Target, an HhH-GPD domain-containing protein from the Bacteroidota/Chlorobiota group: MAIEVTHIDYGDLKGGLVRMMERFKEEGTLTGEPEDDDRLREDPNAALLGLLYDQRVRAEFAFTGPLRLKDRLGHLDMKKIAAMDFDEFQELFAQKPAVHRFTNKMAENTQKVAAMLVEEYDGNAANIWNDGVDIDTIEKRIRKFPGFGKGKASKIKYVLHYFGHRDFSDE

Starting minibinder, 75 residues: QSLMDVIDEAFEDDFEEKKYDEKAVRKAIKKRLRKNGIDPDIKGSELTDEELDHVYDLVSEVIDEFEAELEKAQQ

The site was rich in positive charge. It included target Lys14, Arg56, Val57, Arg58 and Arg101 in loops, and Arg19 and Lys155 in helices. The binder faced it with its first and third helices, both lined with acidic side chains. Every structure and outcome described here came from computation rather than experiment. Each step altered the best design so far, called the reference.

## Step 1: Phe11Tyr/Ser60Gln

Binder Phe11, in helix 1, and Ser60, in helix 3, both rested against target Arg56. Predicted binding under Phe11Tyr/Ser60Gln was impaired. The variant could not be placed reliably on the target. Both side chains grew, so crowding around Arg56 was a possible cause.

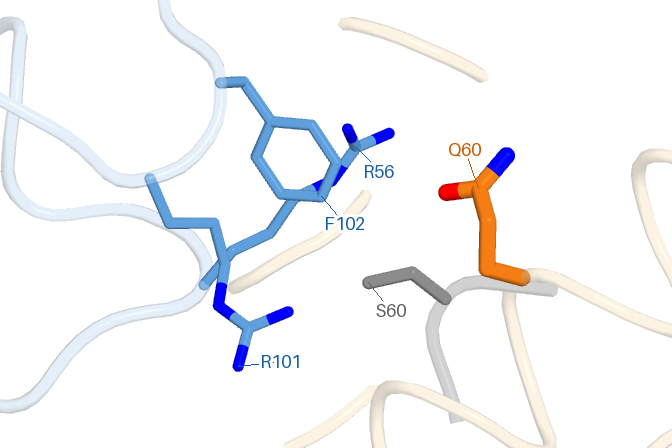
Ser60Gln near target Arg56, Arg101 and Phe102, with the old side chain gray, the new one orange and target residues blue. Each close-up shows one of several predicted models, with close polar atoms joined by dashes; a bond that most other predictions lack is treated as absent in the text.

## Step 2: Glu16Thr/Ser60Tyr

Binder Glu16, in helix 1, grazed target Gly151, while Ser60 lay against target Arg56. The modelled grip of the Glu16Thr/Ser60Tyr variant loosened. Again no dependable pose emerged. A second setback with a larger residue at position 60 suggested limited room, though neither step isolated it.

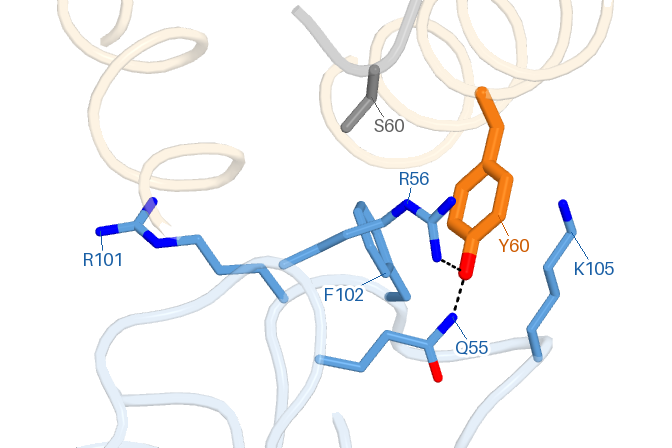
Ser60Tyr with target Gln55, Arg56, Arg101 and Phe102.

## Step 3: Tyr56Phe

Binder Tyr56, in helix 3, only brushed target Arg56, Val57, Arg58 and Arg101. Tyr56Phe rendered the binder stickier in the prediction and became the reference. The new ring packed against target Val57, Arg58 and Arg101, and binder Leu52 gained contact with Arg58. Losing the hydroxyl probably let the ring settle among the valine and the arginines, whose stems offer nonpolar surface.

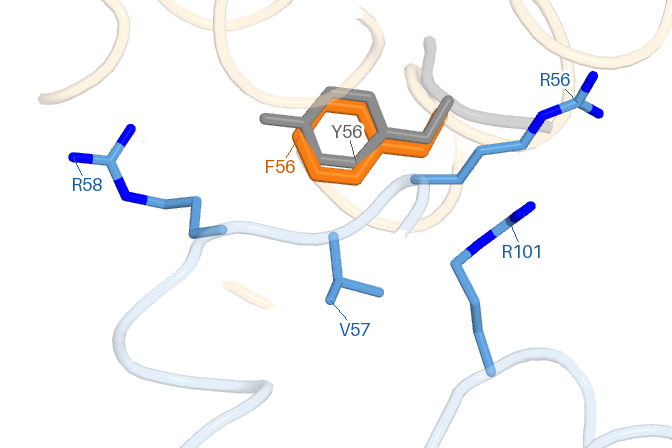
Tyr56Phe among target Arg56, Val57, Arg58 and Arg101.

## Step 4: Asp14Glu/Leu52Phe

Binder Asp14, in helix 1, formed a salt bridge with target Arg56, and Leu52, in helix 3, leaned on target Arg58. With Asp14Glu/Leu52Phe swapped in, the design ended up a weaker predicted binder. Both interactions survived, and binder Ser60 even gained a hydrogen bond to target Arg56, so the contacts did not explain the loss.

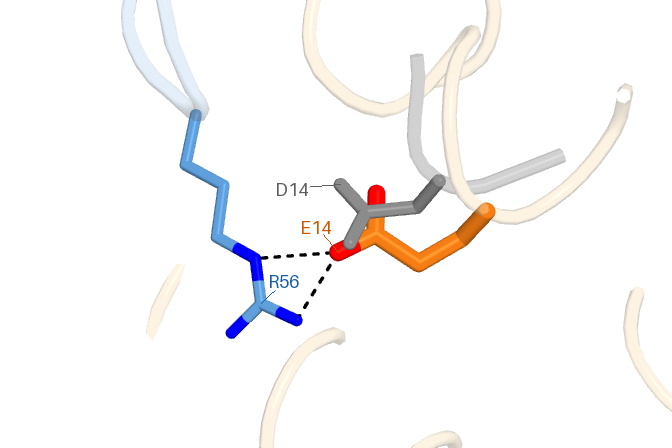
Asp14Glu beside target Arg56.

## Step 5: Ala10Glu

Binder Ala10, in helix 1, nestled against target Arg56 and Val57 and shared a backbone-to-backbone hydrogen bond with Arg56. Modelling suggested that, upon Ala10Glu, the binder lost much of its affinity. No trustworthy pose remained. With the backbones so close, there was probably no room for glutamate, however suitable its charge.

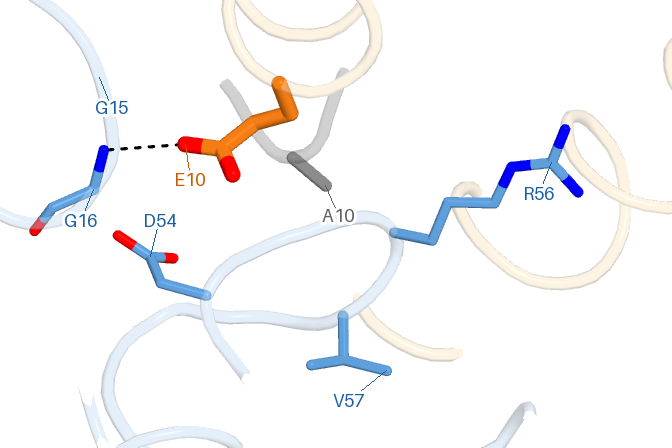
Ala10Glu with target Gly15, Gly16, Asp54, Arg56 and Val57.

## Step 6: Phe11Glu/Asp53Trp

Binder Phe11 lay against target Arg56, and Asp53, in helix 3, paired with target Arg101. Under Phe11Glu/Asp53Trp, computed binding deteriorated sharply relative to the reference. The variant's placement was uncertain. Losing the ring, losing the salt bridge or adding tryptophan's bulk could each have contributed.

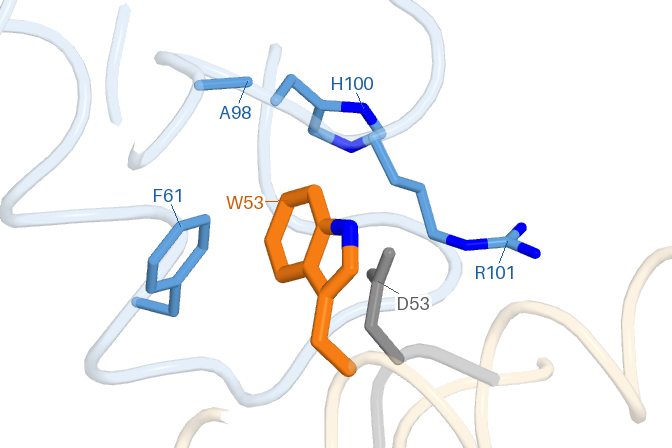
Asp53Trp with target Phe61, Ala98, His100 and Arg101.

## Step 7: Glu9Tyr

Binder Glu9, in helix 1, lay across target Gly15 and Gly16 and formed a salt bridge with Arg19. Modelled binding under Glu9Tyr was impaired. The binder shifted, bringing the tyrosine against target Leu13, Lys14, Gly15 and Lys155. Binder Gln1 and Asp5 reached target Lys14, but binder Ala10 and Glu12 lost packing. The bridge to Arg19 had probably helped hold the helix in register.

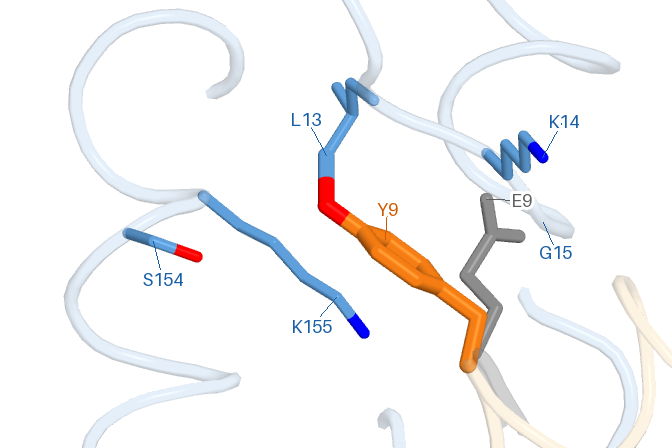
Glu9Tyr near target Leu13, Lys14, Gly15 and Lys155, with the old binder laid onto the new pose.

## Step 8: Asp57Tyr/Glu67Leu

In binder helix 3, Asp57 formed a salt bridge with target Arg101, and Glu67 scarcely reached target Arg56. The predicted grip of the Asp57Tyr/Glu67Leu variant tightened, making it the reference. Binder Tyr57 and Asp53 packed against target Arg101, and binder Ser60 against target Arg56, while Leu67 made no lasting contact. The added packing may have helped, but neither change could be credited separately.

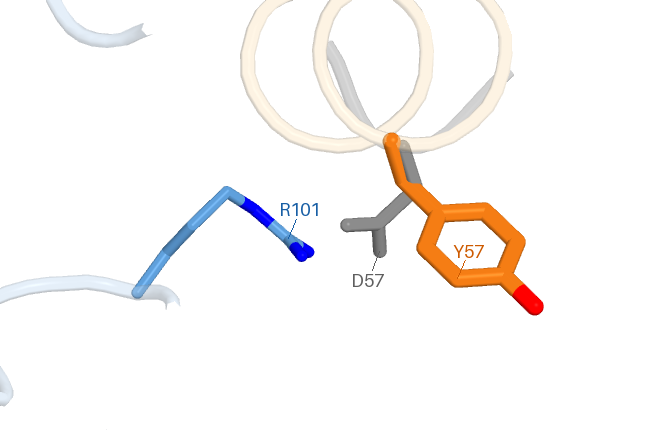
Asp57Tyr beside target Arg101.

## Step 9: Lys18Leu/Ile42Ala

Neither binder Lys18, in helix 1, nor Ile42, in a loop, touched the target consistently. Lys18Leu/Ile42Ala left the modelled binder about as sticky as before, and the reference stood. The replacements also lacked steady contacts, as expected for positions outside the interface.

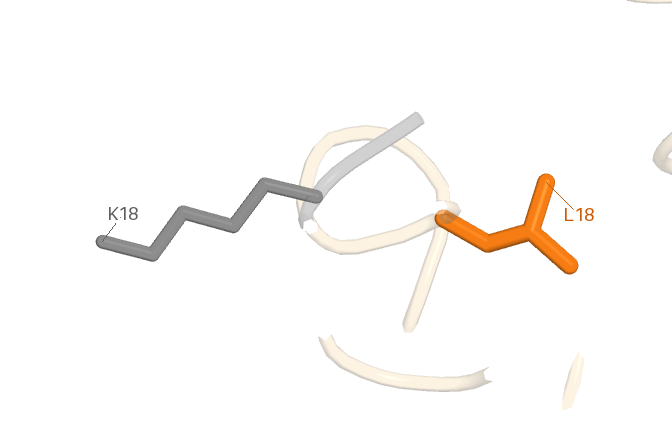
Lys18Leu, with the old binder laid onto the new pose and no target residue close enough to draw.

## Step 10: Glu9Asp/Tyr57Thr

In the reference, binder Glu9 covered target Gly15 and Gly16 and bridged to Arg19 and Arg58, while binder Tyr57 rested on target Arg101. Swapping in Glu9Asp/Tyr57Thr gave a weaker predicted binder. Asp9 kept only the Gly15 contact and the Arg19 bridge. Thr57 hydrogen-bonded to Arg101, and binder Asp53 and Ser60 lost packing. The shorter side chains probably covered the site less well.

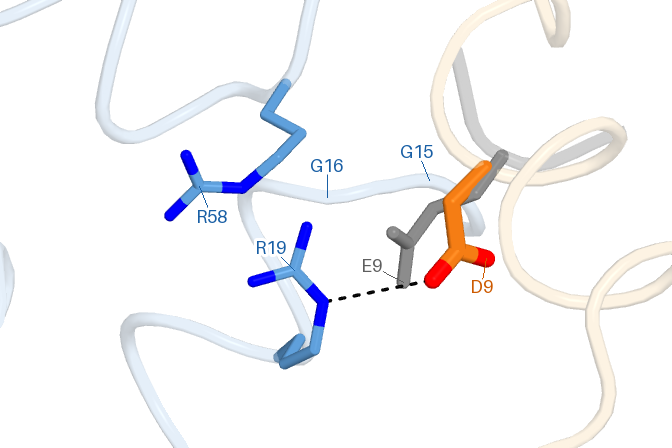
Glu9Asp with target Gly15, Gly16, Arg19 and Arg58.

## Step 11: Ala10Ile/Tyr57Leu

Binder Ala10 held the backbone of target Arg56 and touched Val57, while binder Tyr57 met target Arg101. Modelling suggested a large loss of affinity upon Ala10Ile/Tyr57Leu. Ile10 touched target Arg56, Val57 and Arg58 without the backbone hydrogen bond, and Leu57 hardly reached Arg101. Binder Phe56 also lost contact with target Val57 and Arg58. In keeping with step 5, bulk at position 10 may have wedged the backbones apart.

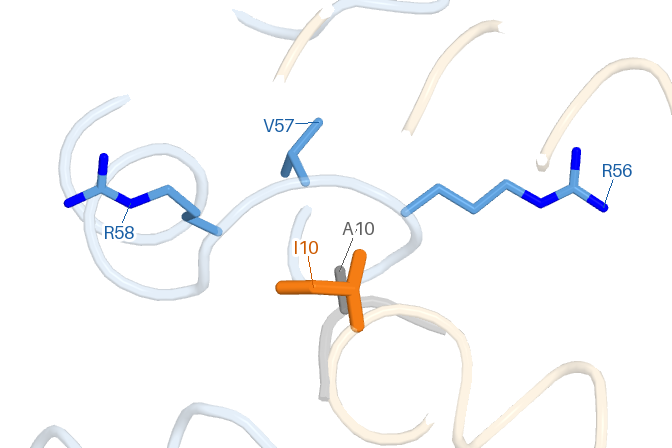
Ala10Ile with target Arg56, Val57 and Arg58.

## Step 12: Glu9Tyr/Tyr57Asp

Binder Glu9 paired with target Arg19 and Arg58, and binder Tyr57 leaned on target Arg101. With Glu9Tyr/Tyr57Asp, computed binding deteriorated greatly. Asp57 restored a salt bridge to Arg101, but the binder shifted. Tyr9 hydrogen-bonded to the backbone of target Asp12, and binder Glu12 lost its bridge to target Lys155. The similar disruption in step 7 made Tyr9 the likelier cause.

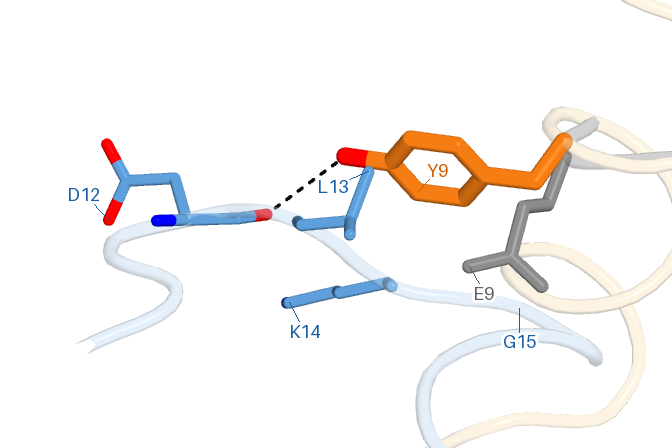
Glu9Tyr near target Asp12, Leu13, Lys14 and Gly15, with the old binder laid onto the new pose.

## Step 13: Glu12Ala/Tyr57Asp

Binder Glu12, in helix 1, touched target Lys14 and Gly15 and paired with Lys155, while binder Tyr57 lay on target Arg101. Predicted binding under Glu12Ala/Tyr57Asp was improved, and both changes were carried forward. Ala12 kept only the Lys14 contact, and Asp57 bridged to Arg101 as binder Asp53 let go of it. The contacts did not explain the gain, although alanine's preference for helices may have helped.

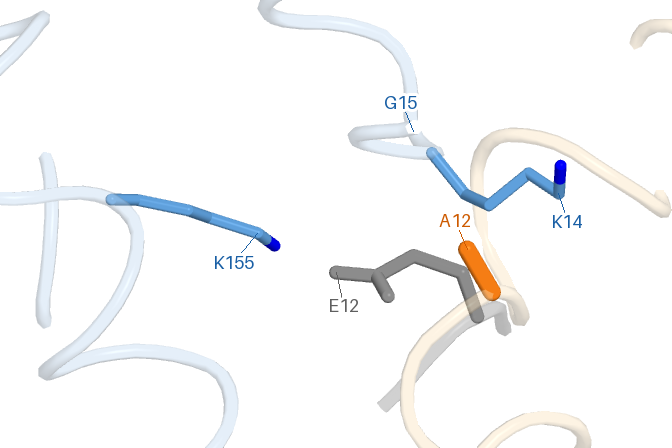
Glu12Ala with target Lys14, Gly15 and Lys155.

## Step 14: Glu16Gly/Lys18Leu

Binder Glu16 and Lys18, both in helix 1, had no persistent target contact in the reference. The computed grip of the Glu16Gly/Lys18Leu variant tightened, and it became the reference. Neither new residue engaged the target, so the effect was presumably indirect. Lys18Leu had been part of a neutral pair in step 9, which pointed toward Glu16Gly without isolating it.

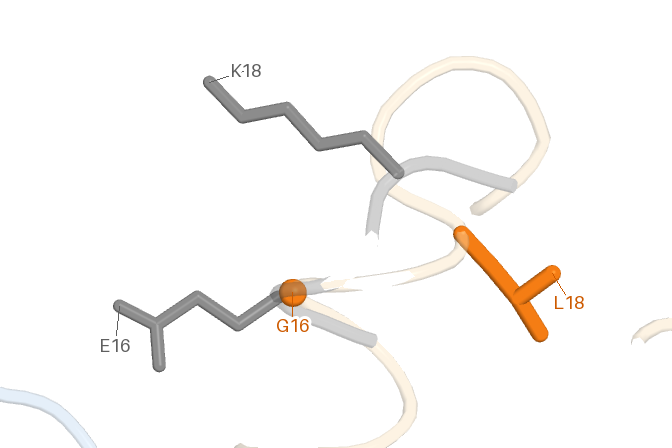
Glu16Gly and Lys18Leu, with no target residue close enough to draw.

## Step 15: Glu9Gln

Binder Glu9 still spanned target Gly15 and Gly16 and paired with Arg19. Glu9Gln rendered the binder far less sticky in the prediction. Gln9 touched Gly15 and offered Arg19 only a hydrogen bond, while binder Gln1 and Val6 lost contact with target Arg58. Because glutamine is nearly the size of glutamate, the missing charge was the likely cause.

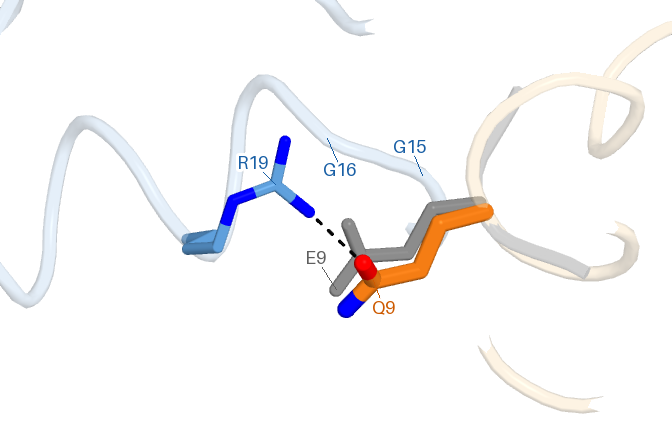
Glu9Gln with target Gly15, Gly16 and Arg19.

## The final design and what the site favored

The best design came from step 14 and carried Glu12Ala/Glu16Gly/Lys18Leu/Tyr56Phe/Glu67Leu, with position 57 back at aspartate. Its interface was modelled with confidence, and its predicted binding far exceeded that of the starting design.

Final sequence: QSLMDVIDEAFADDFGELKYDEKAVRKAIKKRLRKNGIDPDIKGSELTDEELDHVFDLVSEVIDEFLAELEKAQQ

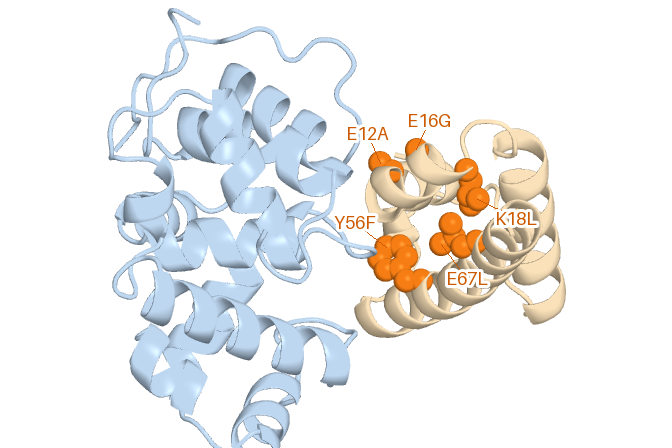
The final complex, with the target pale blue, the binder pale orange and side chains that differ from the start as orange spheres.

The predictions favored an acidic binder face around a few snug nonpolar contacts. The clearest preferences were glutamate at position 9 to pair with target Arg19, a small alanine at 10 against the backbone of target Arg56, and phenylalanine over tyrosine at 56 against target Val57, Arg58 and Arg101.

Around these, binder Asp14 and Asp64 paired with target Arg56, binder Asp13 with target Lys155, and binder Asp57 with target Arg101. Binder Phe11 covered target Arg56, and binder Val6 and Leu52 covered target Arg58, though none of these supporting positions was tested alone. Position 57 accommodated aspartate or tyrosine, and position 12 did not need its charge.

The predictions disfavored enlarging position 10 or neutralizing position 9. Less certainly, since the evidence came from paired changes, they also went against shortening Glu9, replacing Phe11 and adding bulk at position 60.